Fitting a helical minibinder to a bacterial adhesin domain

A protein surface rich in polar side chains is costly to cover: each group stripped of water needs a new hydrogen-bonding partner, and nonpolar groups repay burial only where shapes match. That was the problem facing a 76-residue helical minibinder directed at the auto-transporter adhesin head GIN domain-containing protein of Bergeyella zoohelcum. All structures and effects described here came from comparing computed models, and none was measured.

Target sequence: MIKKMLLSTMMVVSGVTMISCNRDDDRINKETENSEIGAISLKEFSLEKTEISVKRGKTEKIRILSGNGNYNYTQNLQVAIINLSKDKEYLEITALQDGGTASTHVTDIKSGKRIKITIHTTK

Starting binder: QSLLEAQVNFLLRFDFDNPKTKRLLRAIKRIVESGKSLKEIIRELERIKKKVEEEKDEFMIHIVEQFIEMAEKMAQ

Predicted complex (target, then binder):
């Protein structure tokens, strides 16, 4: 996407302010990187899998096996988009283009734990 | 232009197999360009989501959900 959608990437990069808005509370981000702070009653953050292939025009799910209900992630990875299901049990990954690979971190906001996921988009 | 407008214009540049996807994006574009409040925009996007859910098209559902999530974060 970056190479093919330079103008769109610049607009989406300007929308990285939006990603920064997802992390707009710098105080939270700085302290939650020490994931052990405020650990009382916190659930461990884990995902069913950290690598997934998604066919263009389809959506696949990664089950959140355990977590604290509020997650930070990049919603638009150019070749794919990420949403949280309404019940908060799944990350929903929708492929916009084939032939891409994107990696991003999903952060459990309360615990500060981060998991890197890798998304491959296929035909 | 707003982040919602930027996102819908970005998605409109893709070729989608289902032509209903472009019609959906044009409807979203009209909503996000309407000059209405974020609350009203969210309400209209939720209405569109319900319509798309009746058609059982997961791809289009997830597109609308992204706009709702974006608008909700902007309204905070």
């Amino acid at each position: 996407m970056i190479k093919k959608m330079l103008l769109s990437t610049m607009m989406v990069v300007s929308g990285v302010t939006m990603i920064s808005c997802n992390r707009d509370d710098d105080r939270i981000n700085k302290e939650t990187e020490n994931s052990e702070i405020g650990a009382i009653s916190l659930k461990e953050f884990s995902l069913e899998k950290t690598e997934i292939s998604v066919k263009r025009g389809k959506t696949e799910k990664i089950r959140i096996l355990s977590g604290n209900g509020n997650y930070n992630y990049t919603q638009n990875l150019q070749v794919a988009i990420i949403n949280l299901s309404k019940d908060k049990e799944y990350l929903e990954i929708t492929a916009l283009q084939d032939g891409g690979t994107a990696s991003t971190h999903v952060t459990d906001i309360k615990s500060g734990k981060r998991i890197k996921i890798t998304i491959h988009t296929t035909k | 232009q707003s982040l919602l407008e930027a996102q819908v214009n970005f998605l409109l540049r893709f070729d989608f197999d289902n032509p209903k996807t472009k019609r959906l994006l044009r409807a979203i574009k009209r909503i996000v360009e309407s000059g209405k409040s974020l609350k009203e925009i969210i309400r209209e996007l939720e209405r569109i989501k319900k319509k798309v859910e009746e058609e059982k098209d997961e791809f289009m559902i997830h597109i609308v959900e992204q706009f709702i999530e974006m608008a909700e974060k902007m309204a905070q």

Each variant carried replacements in the binder and was compared with the incumbent, the best design up to that point. The first incumbent was the starting binder, which could not be placed reliably on the target.

1. Leucine in place of Lys73, in the binder's fourth helix, lowered predicted affinity. A long, charged side chain became a branched hydrocarbon, but neither design had a dependable position on the target, so contacts could not explain the loss.

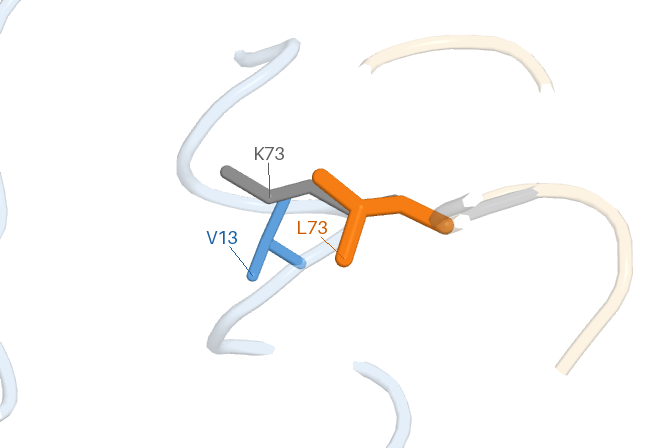
Leucine in place of Lys73 with target Val13, the old binder laid onto the new pose; in close-ups the old side chain is gray, the new one orange and target residues blue. Only one of the repeated predictions is pictured each time, with dashes for its possible hydrogen bonds; the description keeps to bonds found in a majority of the models.

2. With leucine in place of Glu58 and glutamate in place of Gln66, predicted affinity fell. The pair moved a negative charge about two turns along the fourth helix. Placement remained uncertain, and neither replacement could be singled out.

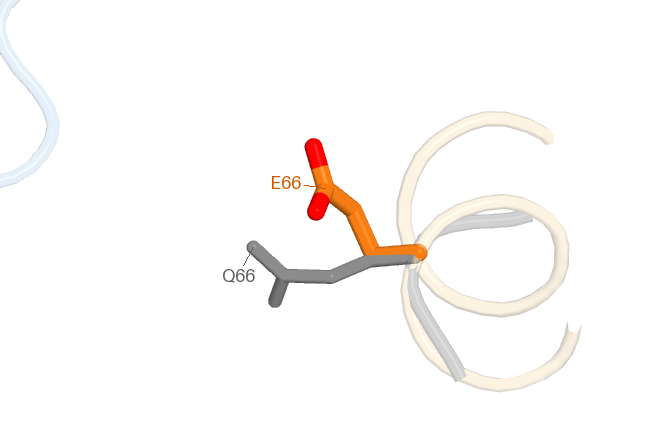
Glutamate in place of Gln66, the old binder laid onto the new pose, with no target residue near enough to draw.

3. Leucine in place of Phe10, in the first helix, and alanine in place of Phe14, in the following loop, gave lower predicted affinity. Both removed aromatic surface, though no trustworthy model showed whether that surface had met the target.

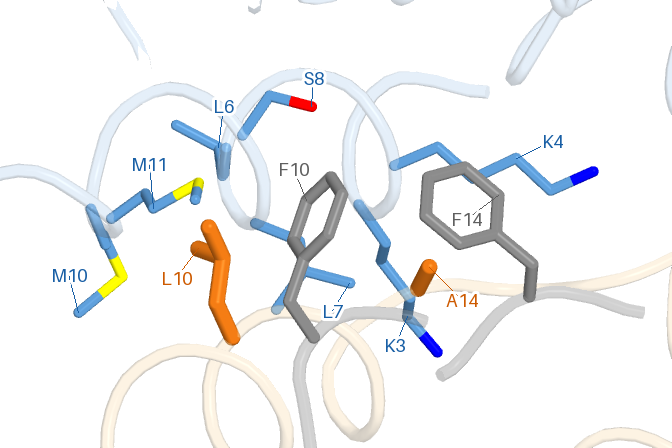
Leucine in place of Phe10 and alanine in place of Phe14, with target Lys3, Lys4, Leu6, Leu7, Ser8, Met10 and Met11.

4. Predicted affinity fell with glutamate in place of Gln66 and serine in place of Met70. The fourth helix became more polar, but the complex stayed ill defined and the cause unknown.

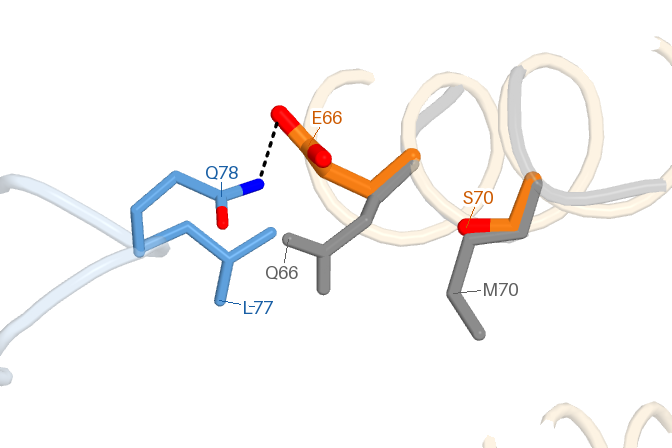
Glutamate in place of Gln66 and serine in place of Met70, with target Leu77 and Gln78, the old binder laid onto the new pose.

5. Asparagine in place of the N-terminal Gln1, with leucine in place of Phe14, lowered predicted affinity. An amide was shortened and a ring lost, again with no reliable contacts to interpret.

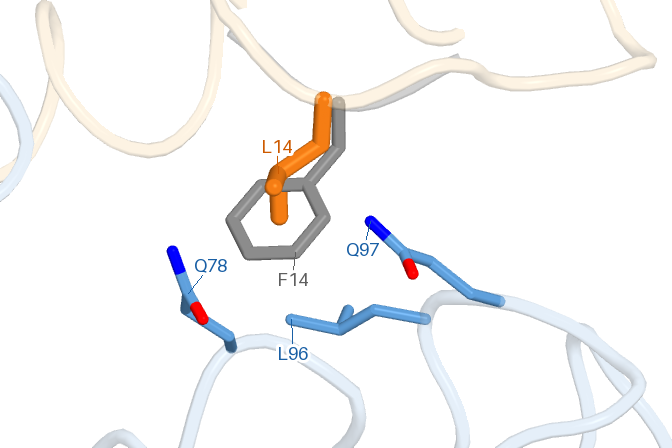
Leucine in place of Phe14, with target Gln78, Leu96 and Gln97, the old binder laid onto the new pose.

6. Tyrosine in place of Phe10 left predicted affinity about the same. Contacts did emerge: the tyrosine, with its added hydroxyl, hydrogen-bonded to the backbone of target Gln78 and lay against that residue. They were not enough to displace the incumbent.

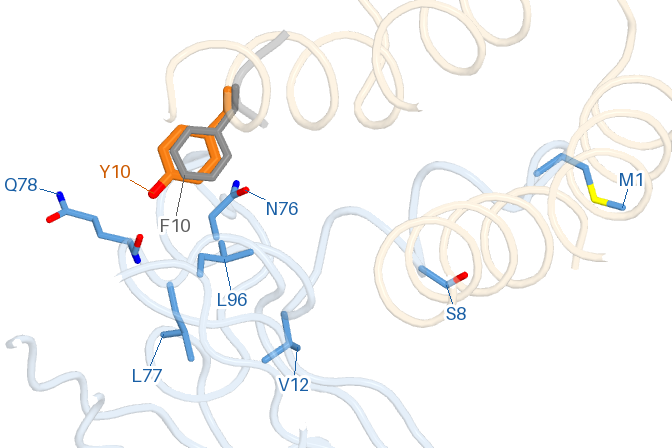
Tyrosine in place of Phe10, with target residues including Asn76, Leu77, Gln78 and Leu96.

7. With glutamine in place of Lys73, predicted affinity was lower, and the binder's position stayed unresolved. Since both a polar and a nonpolar substitute had lost ground, lysine's charge or reach may have mattered.

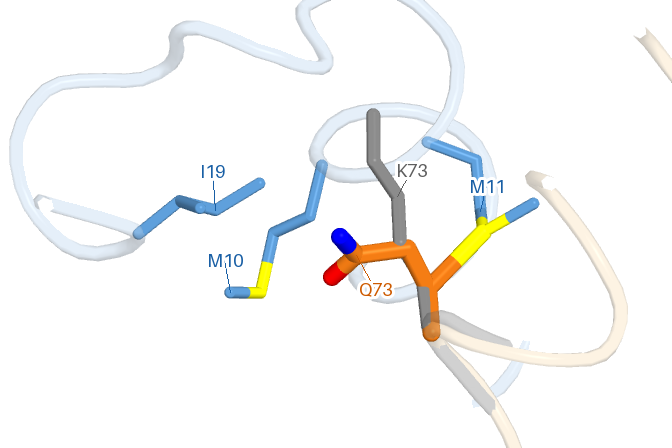
Glutamine in place of Lys73, with target Met10, Met11 and Ile19, the old binder laid onto the new pose.

8. Histidine in place of Gln1 made little difference to predicted affinity. The ring at the chain's end brought no settled complex, and the starting binder remained the incumbent.

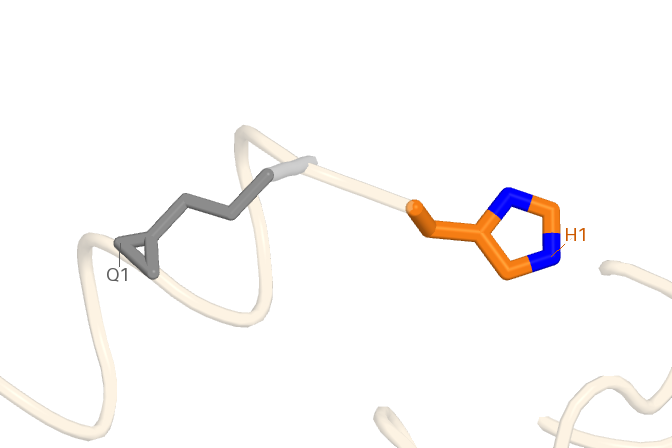
Histidine in place of Gln1, the old binder laid onto the new pose, with no target residue near enough to draw.

9. With glutamine in place of His62 and lysine in place of Glu65, predicted affinity rose sharply. The fourth helix now had a defined seat on the target's strands. Binder Gln62 lay against target Thr59, Glu92 and Thr94 and hydrogen-bonded to Asn83 and Glu92, while its backbone also bonded to Asn83. Binder Lys65 formed a salt bridge with Glu92, rested on Asn83 and bonded to the backbone of Leu84. A flexible amide and a positive charge plausibly suited this acidic patch, where the former glutamate might have been repelled, but their contributions could not be separated. Both were carried forward.

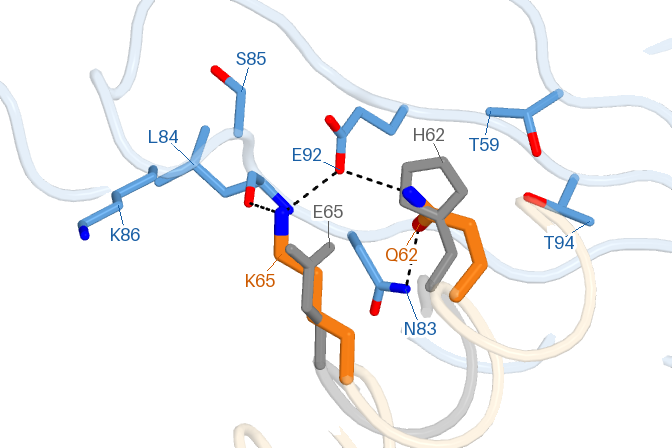
Glutamine in place of His62 and lysine in place of Glu65, with target residues including Thr59, Asn83, Leu84, Glu92 and Thr94.

10. Glutamine in place of Glu69, a helical turn beyond Lys65, raised predicted affinity. Like the glutamate, it touched target Asn83 and hydrogen-bonded to Tyr73 and the Leu84 backbone. It gave up a bond to Gln75 but added packing against Leu84. An amide can donate as well as accept hydrogen bonds and is easier to bury than a carboxylate, which may explain the gain. This variant became the incumbent.

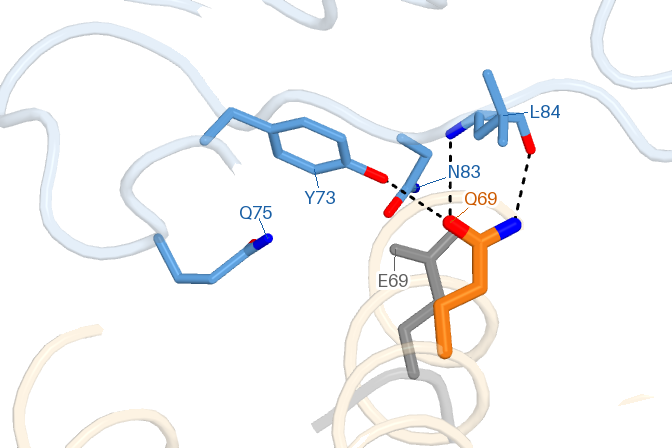
Glutamine in place of Glu69, with target Tyr73, Gln75, Asn83 and Leu84.

11. Predicted affinity rose with leucine in place of Gln66, on the same helical face. The glutamine's hydrogen bond to target Gln75 disappeared, while packing against Gln75 and Ile81 persisted, as did a bond from the binder's backbone to Asn83. Covering Ile81 with hydrocarbon was apparently worth more than the lost bond, a reading consistent with the earlier Glu66 variants. Leu66 was retained.

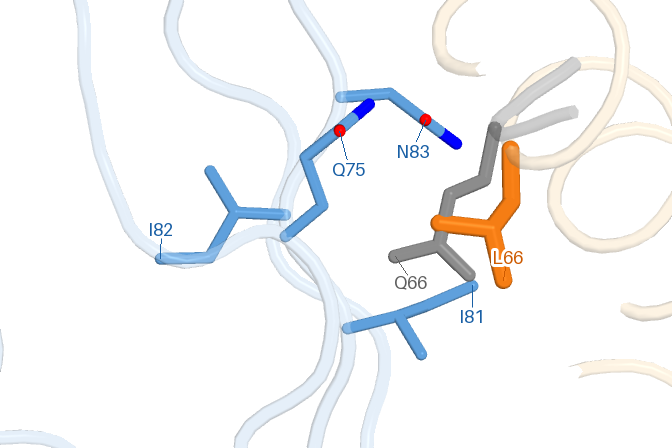
Leucine in place of Gln66, with target Gln75, Ile81, Ile82 and Asn83.

12. With lysine in place of Phe14, predicted affinity fell steeply. The loop residue exchanged packing against target Gln97 for a hydrogen bond to it, and the binder shifted. Binder Gln7 lost its bond and packing with target Asn76, and binder Asp17 its salt bridge with Arg56. Binder Gln69 gained a bond to Gln75, and binder Glu58 met Thr59 but also approached the like-charged Glu92. The lost contacts and this repulsion probably outweighed the gains.

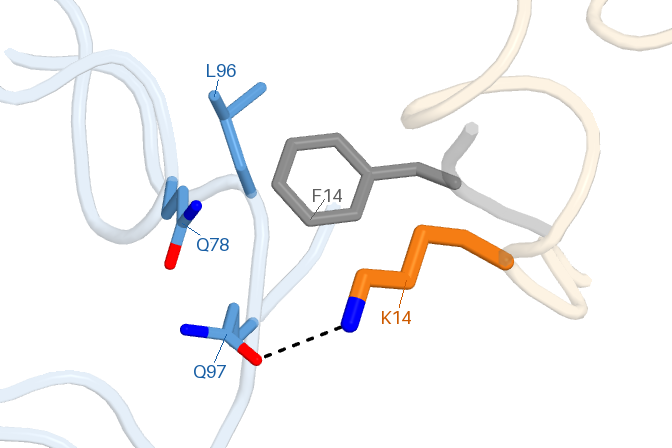
Lysine in place of Phe14, with target Gln78, Leu96 and Gln97.

13. Asparagine in place of Gln7, in the first helix, together with lysine in place of Phe14, gave higher predicted affinity. The binder moved, and position 7 traded its bond and packing with target Asn76 for contact with Leu77. Position 14 left Gln97 and hydrogen-bonded to the Gln78 backbone. Binder Phe10, Leu11 and Leu66 also closed around Leu77, suggesting that the shorter amide allowed a better hydrophobic fit. Asn7 thus reversed the loss seen with Lys14 alone, though it was never tested by itself. The pair entered the incumbent.

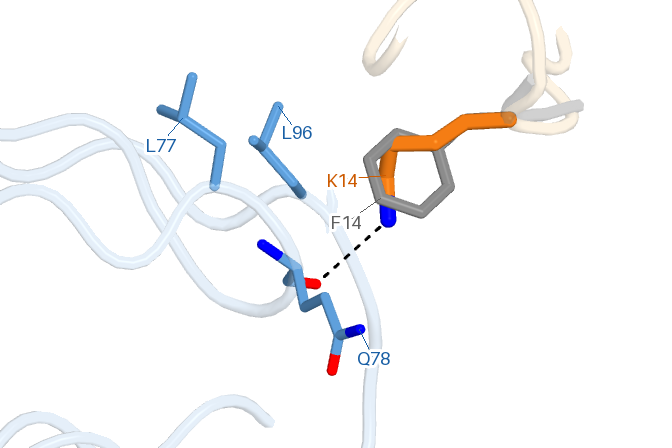
Lysine in place of Phe14, with target Leu77, Gln78 and Leu96, the old binder laid onto the new pose.

14. Arginine in place of Leu3, early in the first helix, left predicted affinity essentially unchanged. The leucine had only grazed target Ser8, and the arginine found no lasting partner, so little seemed at stake. It was not adopted.

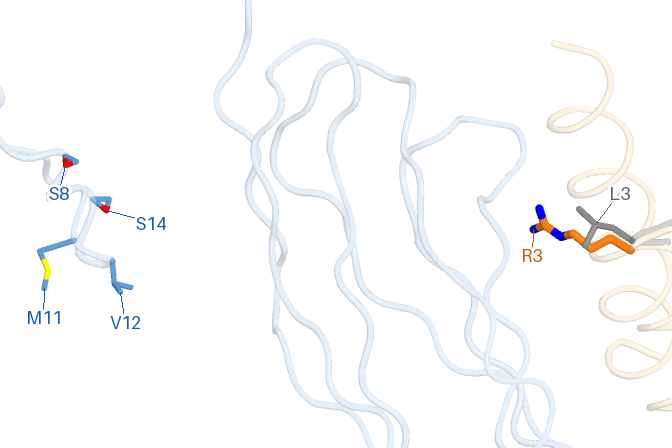
Arginine in place of Leu3, with target Ser8, Met11, Val12 and Ser14.

15. Predicted affinity was much lower with tyrosine in place of Gln62. The glutamine had fitted among target Thr59, Glu92 and Thr94, bonding to Asn83 and Glu92, whereas the variant could no longer be placed reliably. A bulky, rigid ring probably could not reproduce that arrangement, which may also have been true of the original histidine.

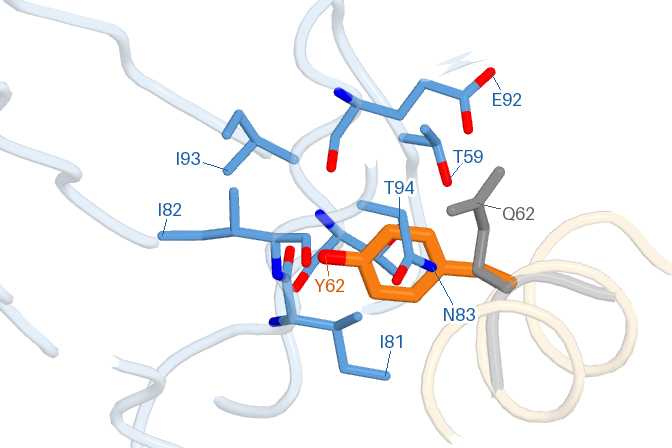
Tyrosine in place of Gln62, with target residues including Thr59, Asn83, Glu92 and Thr94, the variant laid onto the earlier design's pose.

16. Phenylalanine in place of Leu3 and glycine in place of the loop residue Lys56 had no appreciable effect on predicted affinity. The faint contact with target Ser8 vanished, and position 56 had no persistent partner before or after. The incumbent stood.

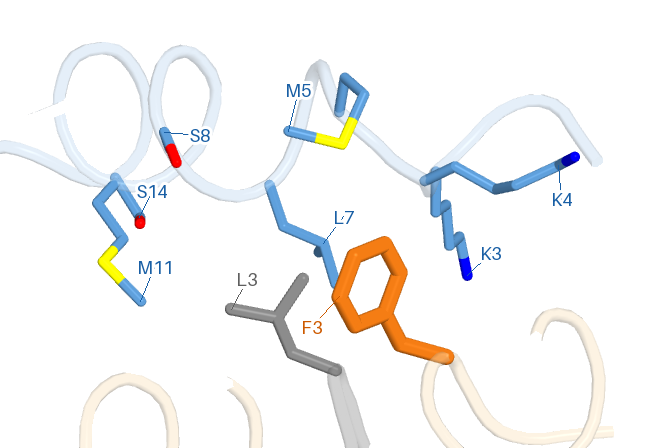
Phenylalanine in place of Leu3, with target residues including Leu7, Ser8 and Met11.

17. With leucine in place of Phe10 and glycine in place of Glu58, predicted affinity held about level. Leu10 kept contact with target Leu77 but not Gln78, and Gly58 lost the glutamate's marginal touch on Thr59. As the binder shifted, its Leu11 left Leu77 and its Asp15 backbone bonded to target Arg56. Losses and gains may have cancelled, and neither replacement was kept.

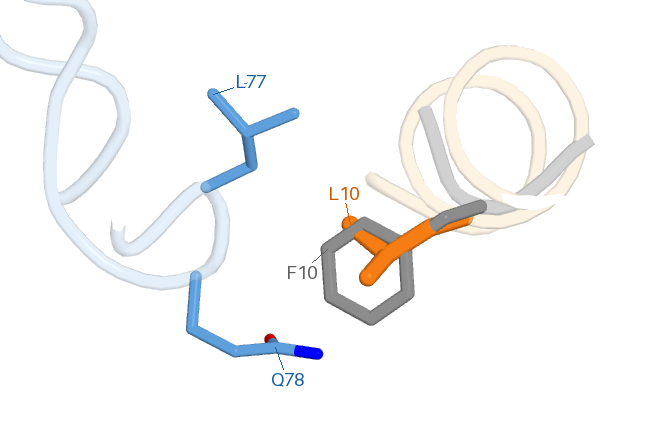
Leucine in place of Phe10, with target Leu77 and Gln78.

The best design was variant 13, which carried Asn7, Lys14, Gln62, Lys65, Leu66 and Gln69. Its interface was confidently modelled, and its predicted affinity was far higher than that of the starting binder.

Final binder: QSLLEANVNFLLRKDFDNPKTKRLLRAIKRIVESGKSLKEIIRELERIKKKVEEEKDEFMIQIVKLFIQMAEKMAQ

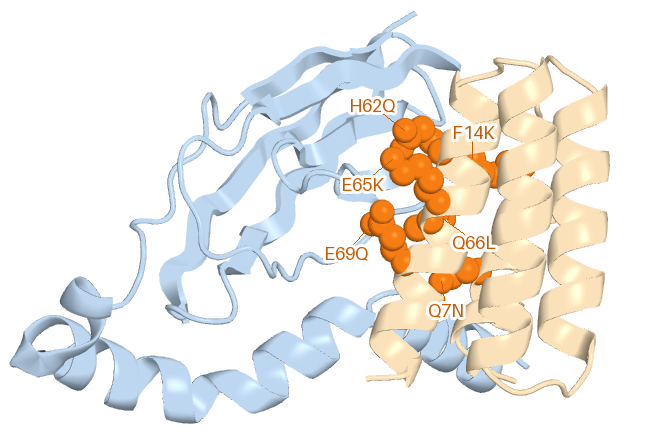
The final complex, with the target pale blue, the binder pale orange and side chains that differ from the start as orange spheres.

The predictions favored a fourth helix matched to the target's strands: a slender amide at binder position 62 for target Asn83 and Glu92, a positive charge at 65 for Glu92, and a neutral amide at 69 for Tyr73 and the Leu84 backbone. Beside these they favored a hydrophobic cluster, with binder Leu66 covering target Ile81 and joining Phe10 and Leu11 around Leu77, in a pose reached with Asn7 and Lys14 together. At the edges, binder Phe59 rested on target Gly57, Thr94 and Leu96, Asp17 paired with Arg56, and Lys73 bonded to the Tyr71 backbone; the first two were never varied. Binder position 3 was tolerant. The predictions argued against a bulky ring at 62, Lys14 without Asn7 and a carboxylate at 69, and more tentatively against acidic side chains at 66 or near target Glu92, or the loss of Lys73.